A nanobody against antibiotic biosynthesis monooxygenase

The target was antibiotic biosynthesis monooxygenase: MILREWRGVTPTSKRDEYLAYMEKTGIKAHTGLKGNHGVMVMTRDLPNNRSEIVILTVWDSREAIEAFTGGKVDRARYYQKEQDFLVEMPTDVTHYDIRHTDGLPGG

The starting nanobody, numbered sequentially along its chain, was: QVQLQESGGGLVQPGGSLRLSCAASGDLSNVYRMGWYRQSPGKQRELVATISSDGIPDHVYSVKGRFTISRENAKNAWYLQMNSLKPEDTGVYYCHALFRDGTSSWGQGTQVTVSS

The predicted pose of the binder on its target:
């Protein structure tokens, strides 16, 4: 399985609005597609009105990720509404081969 | 099994508008997401807009405020309204359906050319 890691930054003042948007759209979009095995969204508050957002998704294969992204596996995809929240927008998304899992939350 | 056909492309001047239509034949009951992609000369195919099976639209930043995706369930169709067109919008536009089983259907594409 493959772990897809996306990392971005919002203003802390917009963090909860962004998370609510993601819960209704991006998170549900992942779990409704064959080949996705979960989504974890994590945040960390930083100084100066900044919050880091990390979205981890688990996938069966690169092909499943390509279906989700529309063809650009490694490049981060940004919809119009997401881009209105983000002050740091990575160009690349990191992928890891999952070699072992035990006792993780979710599922 | 699902076949998609685009229409509405053409030549338009900068600042003009076009409306693309995608007609689907076959069963859309397991559709996960519908969308529009484009391929500019010398570039890879890129996403433009999607609309979920629940009717939630999203658009990429480069078309913010200019393009609007919509769907008409009774006709098994979805549309891309393109306003304030720019030369960089030139390309072949493809409609796309992603199904919950991970399979896709693509149209053959319609040419959009924006030039003065």
């Amino acid at each position: 399985m493959i772990l897809r890691e996306w990392r971005g930054v919002t203003p802390t003042s917009k963090r909860d609005e962004y998370l609510a948007y993601m819960e209704k759209t991006g998170i549900k979009a992942h779990t409704g597609l064959k080949g996705n095995h979960g989504v974890m969204v994590m945040t960390r508050d930083l100084p100066n009105n900044r919050s880091e957002i990390v979205i981890l998704t688990v996938w069966d294969s690169r092909e499943a990720i390509e279906a989700f992204t529309g063809g650009k596996v490694d490049r981060a995809r940004y919809y119009q509404k997401e881009q209105d929240f983000l002050v740091e927008m990575p160009t690349d998304v990191t992928h890891y081969d999952i070699r072992h899992t035990d006792g993780l939350p979710g599922g | 099994q699902v076949q998609l056909q685009e229409s509405g492309g053409g030549l338009v001047q900068p600042g003009g508008s076009l409306r693309l239509s995608c007609a689907a034949s076959g069963d859309l009951s397991n559709v996960y997401r519908m969308g529009w992609y484009r391929q500019s000369p010398g570039k890879q195919r890129e996403l433009v807009a999607t609309i979920s099976s629940d009717g939630i639209p999203d658009h990429v930043y480069s078309v913010k405020g200019r393009f609007t995706i919509s769907r008409e369930n009774a006709k098994n169709a979805w549309y891309l309204q393109m306003n304030s067109l720019k030369p960089e919008d030139t390309g072949v536009y493809y409609c796309h359906a992603l199904f919950r089983d991970g399979t896709s259907s693509w149209g053959q594409g319609t040419q959009v050319t924006v030039s003065s």

Every structure and every effect on binding described here was predicted by computation rather than measured.

The first trial swapped H to R at position 59, in the binder's CDR2 loop, and G to A at position 102, in CDR3. Placed in the starting design, the pair seemed favorable to predicted binding. H59 had formed a backbone hydrogen bond with target Q80, whereas R59 rested against that residue. Position 102 only grazed the target before and after. Elsewhere, binder Y37 gained a hydrogen bond to the backbone of target G70, and binder K64 lost contact with target Q80. Neither swap could be credited alone, and both were kept in the parent, meaning the best design so far.

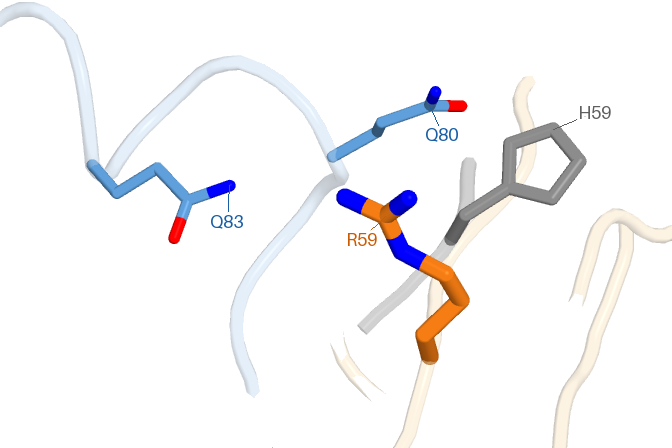
H to R at position 59 is shown with target Q80 and Q83, with the old side chain gray, the new one orange and target residues blue. Throughout, dashed lines are the polar contacts of just the one model drawn; only those that persist from model to model count as bonds in the text.

Swapping S to G at position 52 and I to R at position 56, both in CDR2, was worth a look because it greatly impaired predicted binding. S52 had made no steady contact, but I56 had lain against target T25 and Y79. The variant could not be placed confidently. A charged side chain may have suited that patch poorly, or glycine may have loosened the loop.

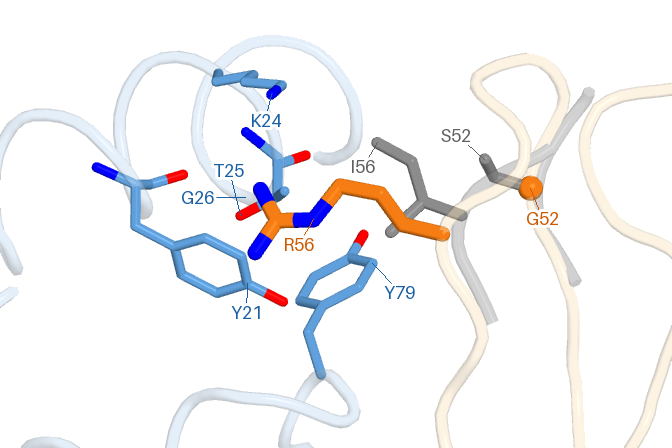
S to G at position 52 and I to R at position 56 are overlaid on the parent's pose, near target Y21, T25 and Y79.

The binder bearing Y to L at position 32, in CDR1, and R to Y at position 100, in CDR3, was predicted to stick far worse than the parent. Y32 had nestled against target A29, G32 and L33 and hydrogen-bonded to the A29 backbone, while R100 had paired backbone to backbone with target K34. No reliable pose emerged. Leucine lacks tyrosine's ring and hydroxyl, a plausible cost, although either swap could have been responsible.

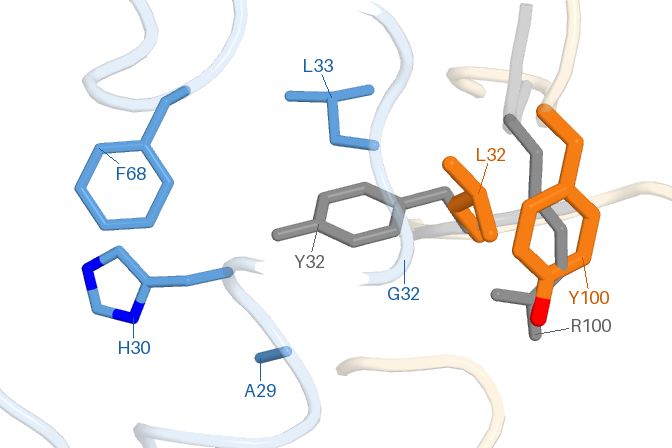
Y to L at position 32 and R to Y at position 100 are overlaid on the parent's pose, near target A29, G32 and L33.

It seemed that T to S at position 50, in CDR2, was highly favorable to predicted binding. T50 had hydrogen-bonded to target R77, whereas serine, smaller by a methyl group, made no steady contact. Binder Y32 now bonded to R77 instead, and binder R59 gained a hydrogen bond to target Q83. The benefit was therefore probably indirect, with the smaller residue letting the surrounding interface settle differently. This design became the parent.

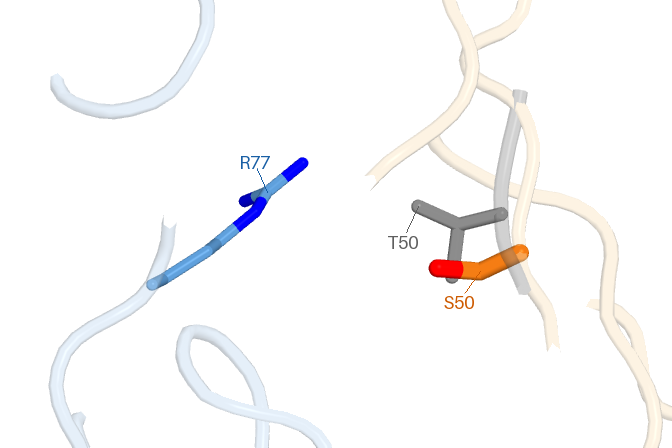
T to S at position 50 is shown with target R77.

The pairing of P to I at position 57, in CDR2, with R to L at position 100 deserved a look because it sharply weakened modelled binding. P57 had leaned on target Q80 and shared a backbone hydrogen bond with it, and R100 had bonded to the backbone of target K34. The new contacts were uncertain. Proline restricts backbone shape, so its removal may have unsettled CDR2, but its part was not isolated.

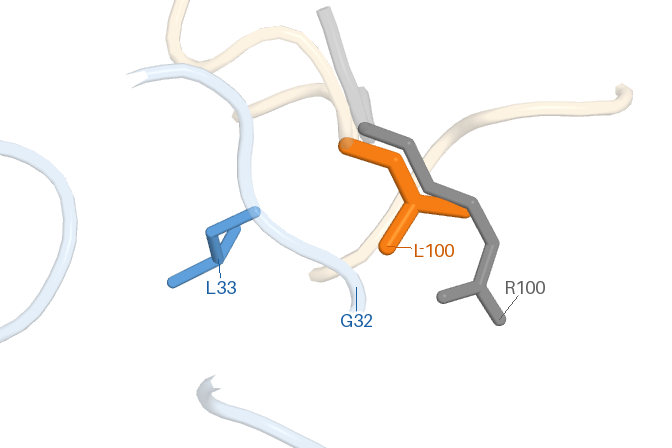
R to L at position 100 is shown with target G32 and L33.

With Y to T at position 32 alone, the binder was expected to hold on far less well than the parent. Y32 had linked the patch at target A29, G32 and L33 to target R77, and the variant found no dependable placement. Threonine kept a hydroxyl but was probably too short to span that distance.

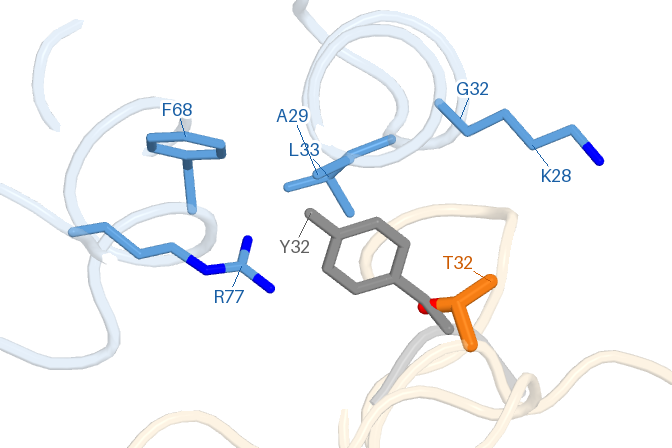
Y to T at position 32 is overlaid on the parent's pose, near target A29, L33 and R77.

Placed in the parent, Y to M at position 32 appeared very unfavorable to computed binding. Where the methionine sat was unresolved. It is long and nonpolar, but has neither a flat ring to lay against target A29, G32 and L33 nor a hydroxyl for hydrogen bonding. Greasy bulk alone was apparently not enough.

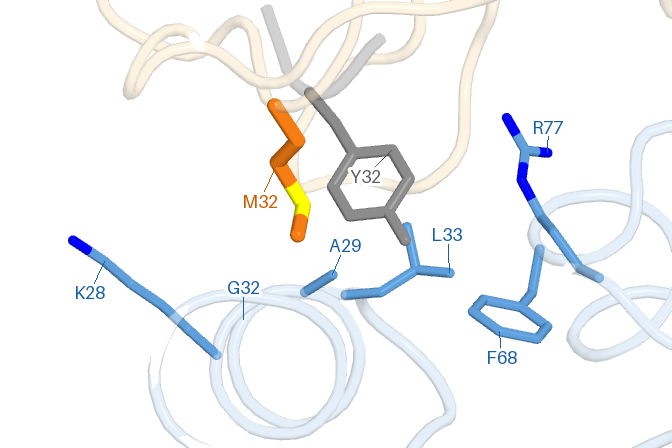
Y to M at position 32 is shown with target A29, G32, L33 and R77.

The swap of Y to A at position 32 merited attention because it severely reduced predicted binding. No trustworthy pose was obtained. Alanine trims the side chain to a methyl group and is unlikely to clash, so the loss suggested that tyrosine's contacts around target A29 and R77 had themselves been valuable.

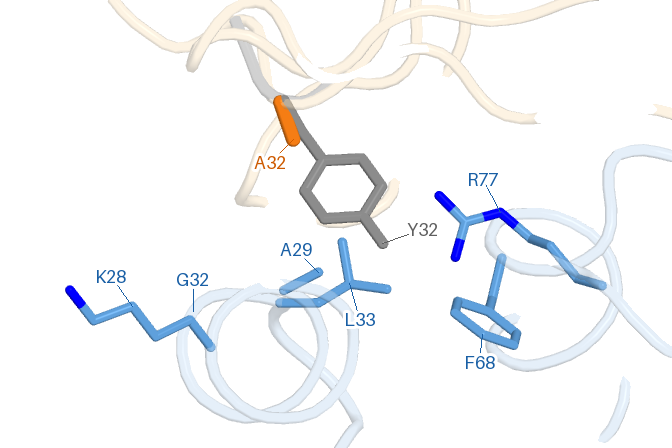
Y to A at position 32 is shown with target A29, G32, L33 and R77.

The binder carrying R to W at position 33, in CDR1, and R to Q at position 100 was predicted to stick much worse than the parent. R33 had hydrogen-bonded to the backbones of target A67 and F68, despite lying near the positive charge of target R77. W33 gave up those bonds and lay against target R77 and Y79. Binder S50 gained a hydrogen bond to R77, while binder Y32 lost its own. Q100 preserved the backbone bond to target K34, which pointed toward position 33 without proving it responsible.

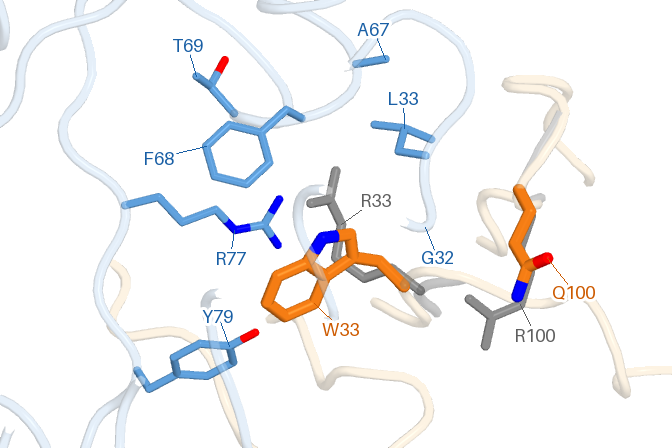
R to W at position 33 and R to Q at position 100 are shown with target L33, A67, F68, R77 and Y79.

It seemed that Y to E at position 32, together with D to M at position 58 in CDR2, was strongly unfavorable to predicted binding. Both original residues had engaged target R77, Y32 through a hydrogen bond and D58 through a salt bridge. The variant's position on the target was unclear. Neutral methionine could not replace the salt bridge, but that cost was inseparable from the loss of tyrosine.

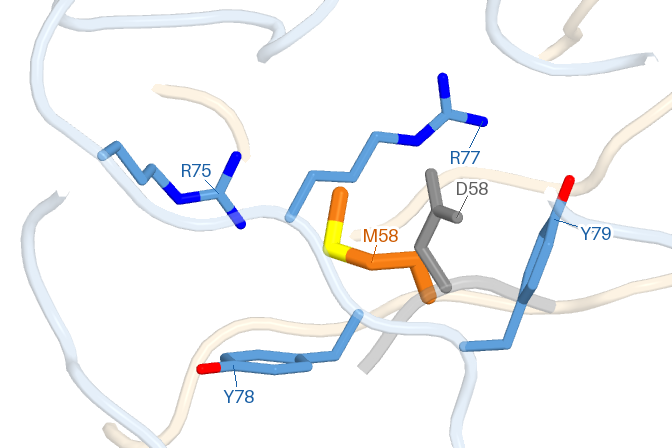
D to M at position 58 is overlaid on the parent's pose, near target R75, R77 and Y79.

On its own, R to H at position 33 was worth examining because it greatly impaired modelled binding. Histidine touched target R77 and hydrogen-bonded to it and to target Y79, but the bonds to the target backbone at A67 and F68 disappeared. Binder Y32 lost its bond to R77, while binder R100 gained one to the backbone of target G32. The new contacts apparently did not compensate. Target A67 and F68 lay near the end of a helix, where exposed carbonyl oxygens would suit a long, positive donor such as arginine.

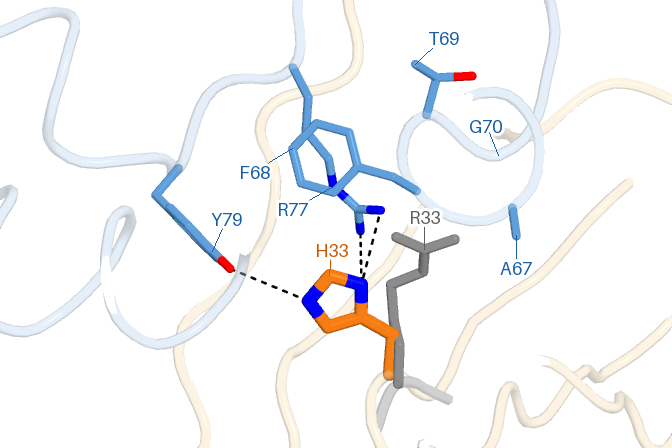
R to H at position 33 is shown with target A67, F68, R77 and Y79.

Bearing Y to V at position 32 and P to H at position 57, the binder was computed to attach far more weakly than the parent. The swaps removed the ring beside target A29 and the proline beside target Q80, and no convincing arrangement was found. Given the earlier single swaps, losing Y32 could have sufficed, so the trial said little about P57.

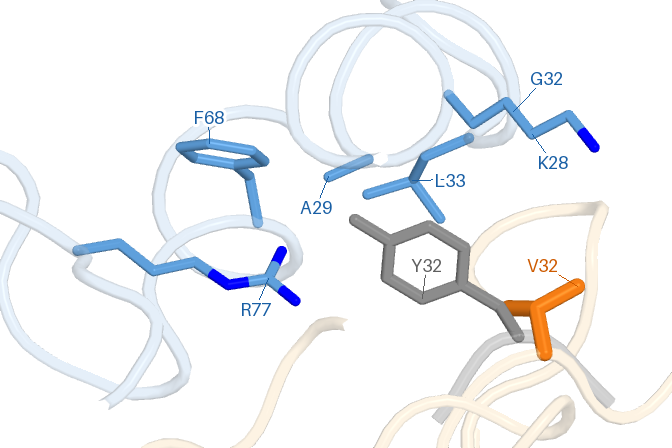
Y to V at position 32 is overlaid on the parent's pose, near target A29, L33 and R77.

In CDR3, D to S at position 101 with A to R at position 102 appeared highly unfavorable to predicted binding. D101 had only brushed target K34, as A102 had brushed target L33 and K34, so the old contacts did not explain the result. The new ones could not be established. One possibility was that the more positive loop was repelled by K34.

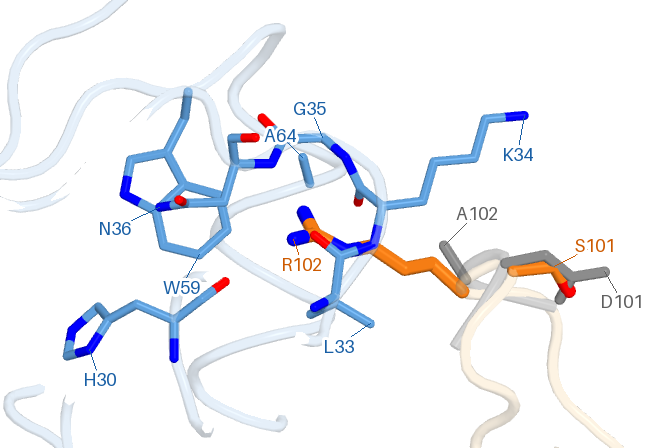
D to S at position 101 and A to R at position 102 are overlaid on the parent's pose, near target L33, K34 and N36.

Combining R to K at position 59 with R to Y at position 100 was worth a look because it lowered predicted binding steeply. R59 had rested against target Y78, Q80 and M89, with a backbone hydrogen bond to Y78 and a further bond to target Q83. The variant had no reliable pose. Lysine kept the charge but lacked arginine's broad, flat tip, which may have mattered. However, Y100 had also been present in an earlier large loss, so the cause stayed open.

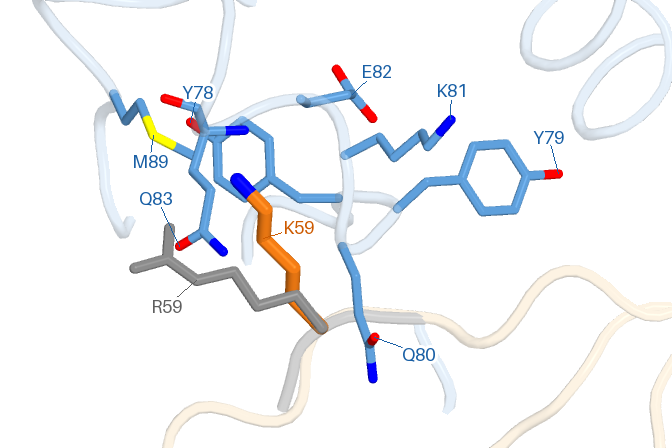
R to K at position 59 is overlaid on the parent's pose, near target Y78, Q80, Q83 and M89.

The binder with P to L at position 57 and L to D at position 98, in CDR3, was expected to stick far worse than the parent. P57 had met target Q80, and L98 had sat against the nonpolar target residues L33 and A67. The new arrangement was undetermined. Burying a charged aspartate there would probably be costly, though losing proline may also have contributed.

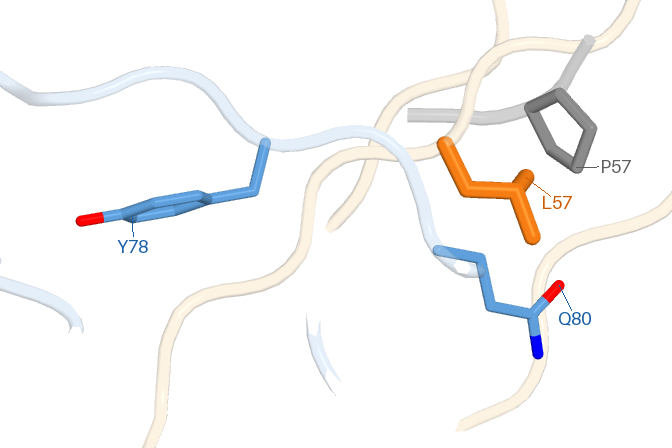
P to L at position 57 is shown with target Y78 and Q80.

It seemed that R to Y at position 33, with A to G at position 102, was very unfavorable to computed binding. The restored glycine skimmed target L33 and K34, as alanine had. Y33 leaned on target R77 without arginine's bonds to target A67 and F68, and binder R59 lost its bond to target Q83. Binder R100 gained a bond to the backbone of target G32. As with tryptophan and histidine, a ring looked a poor substitute for R33, although this swap was not isolated.

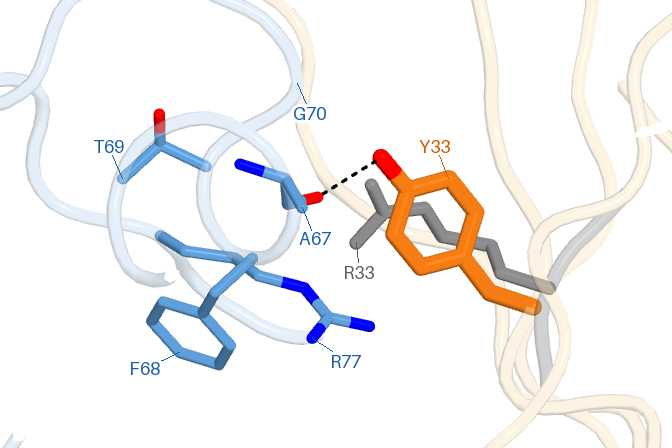
R to Y at position 33 is shown with target A67, F68 and R77.

Tried alone, Y to E at position 32 deserved attention because it greatly weakened predicted binding. The variant could not be positioned with confidence. Glutamate might in principle pair with target R77, but it had no ring to cover target A29, G32 and L33, and opposite charge apparently could not make up for that.

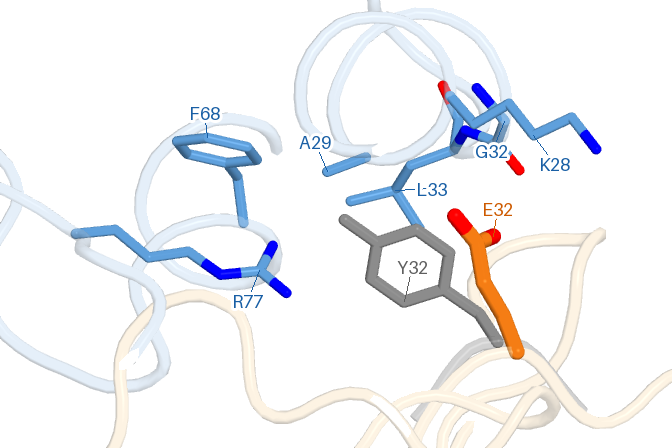
Y to E at position 32 is overlaid on the parent's pose, near target A29, L33 and R77.

The binder bearing F to Y at position 99, in CDR3, was predicted to stick about as well as the parent. Either ring made only glancing contact with target L33, so the added hydroxyl probably had little to engage. The swap was not kept.

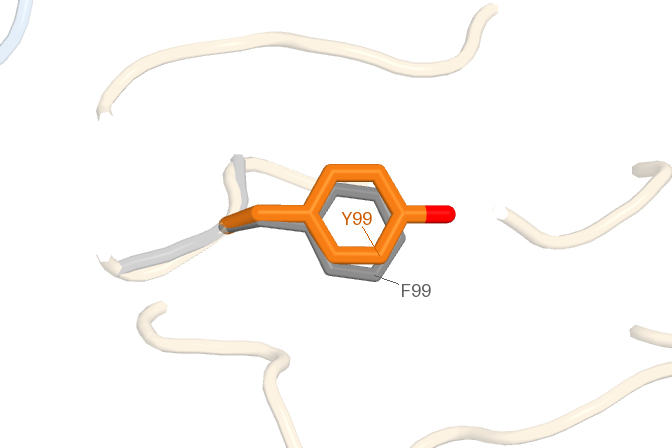
F to Y at position 99 is shown, with no target residue close enough to draw.

The best design overall came from the fourth trial and carried T to S at position 50, H to R at position 59 and G to A at position 102. It was predicted to bind far better than the starting nanobody, with moderate confidence in the modelled interface.

Its sequence was: QVQLQESGGGLVQPGGSLRLSCAASGDLSNVYRMGWYRQSPGKQRELVASISSDGIPDRVYSVKGRFTISRENAKNAWYLQMNSLKPEDTGVYYCHALFRDATSSWGQGTQVTVSS

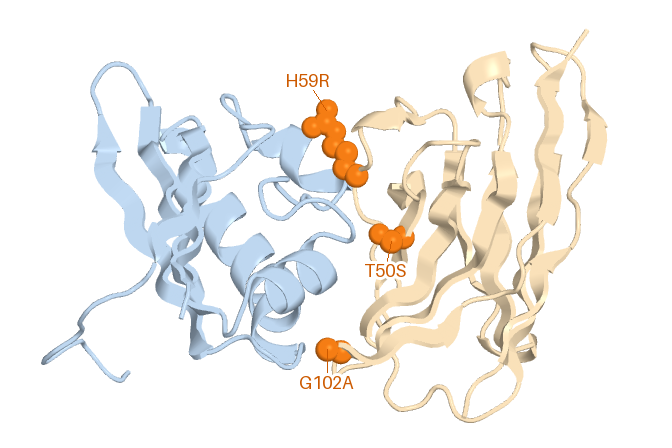
The whole final complex is shown with the target pale blue, the binder pale orange and side chains that differ from the start as orange spheres.

The predictions most clearly favored keeping Y32 and R33 in the binder's CDR1. Position 32 appeared to need a hydroxyl-bearing ring that could cover target A29, G32 and L33 while reaching target R77. Position 33 appeared to need a long hydrogen-bond donor for the target backbone at A67 and F68, even with a like charge nearby. In CDR2, the smaller serine was favored over threonine at position 50.

The evidence for other binder positions came from paired swaps and was less certain. It favored nonpolar I56 against target T25 and Y79, rigid P57 beside target Q80, acidic D58 opposite target R77, and R59 across target Y78, Q80, Q83 and M89. In CDR3, it favored nonpolar L98 against target L33 and A67, with R100 paired to the backbone of target K34. The predictions argued against small, aliphatic or acidic residues at position 32 and rings at position 33, and more tentatively against charge at positions 56 and 98 or added positive charge near target K34.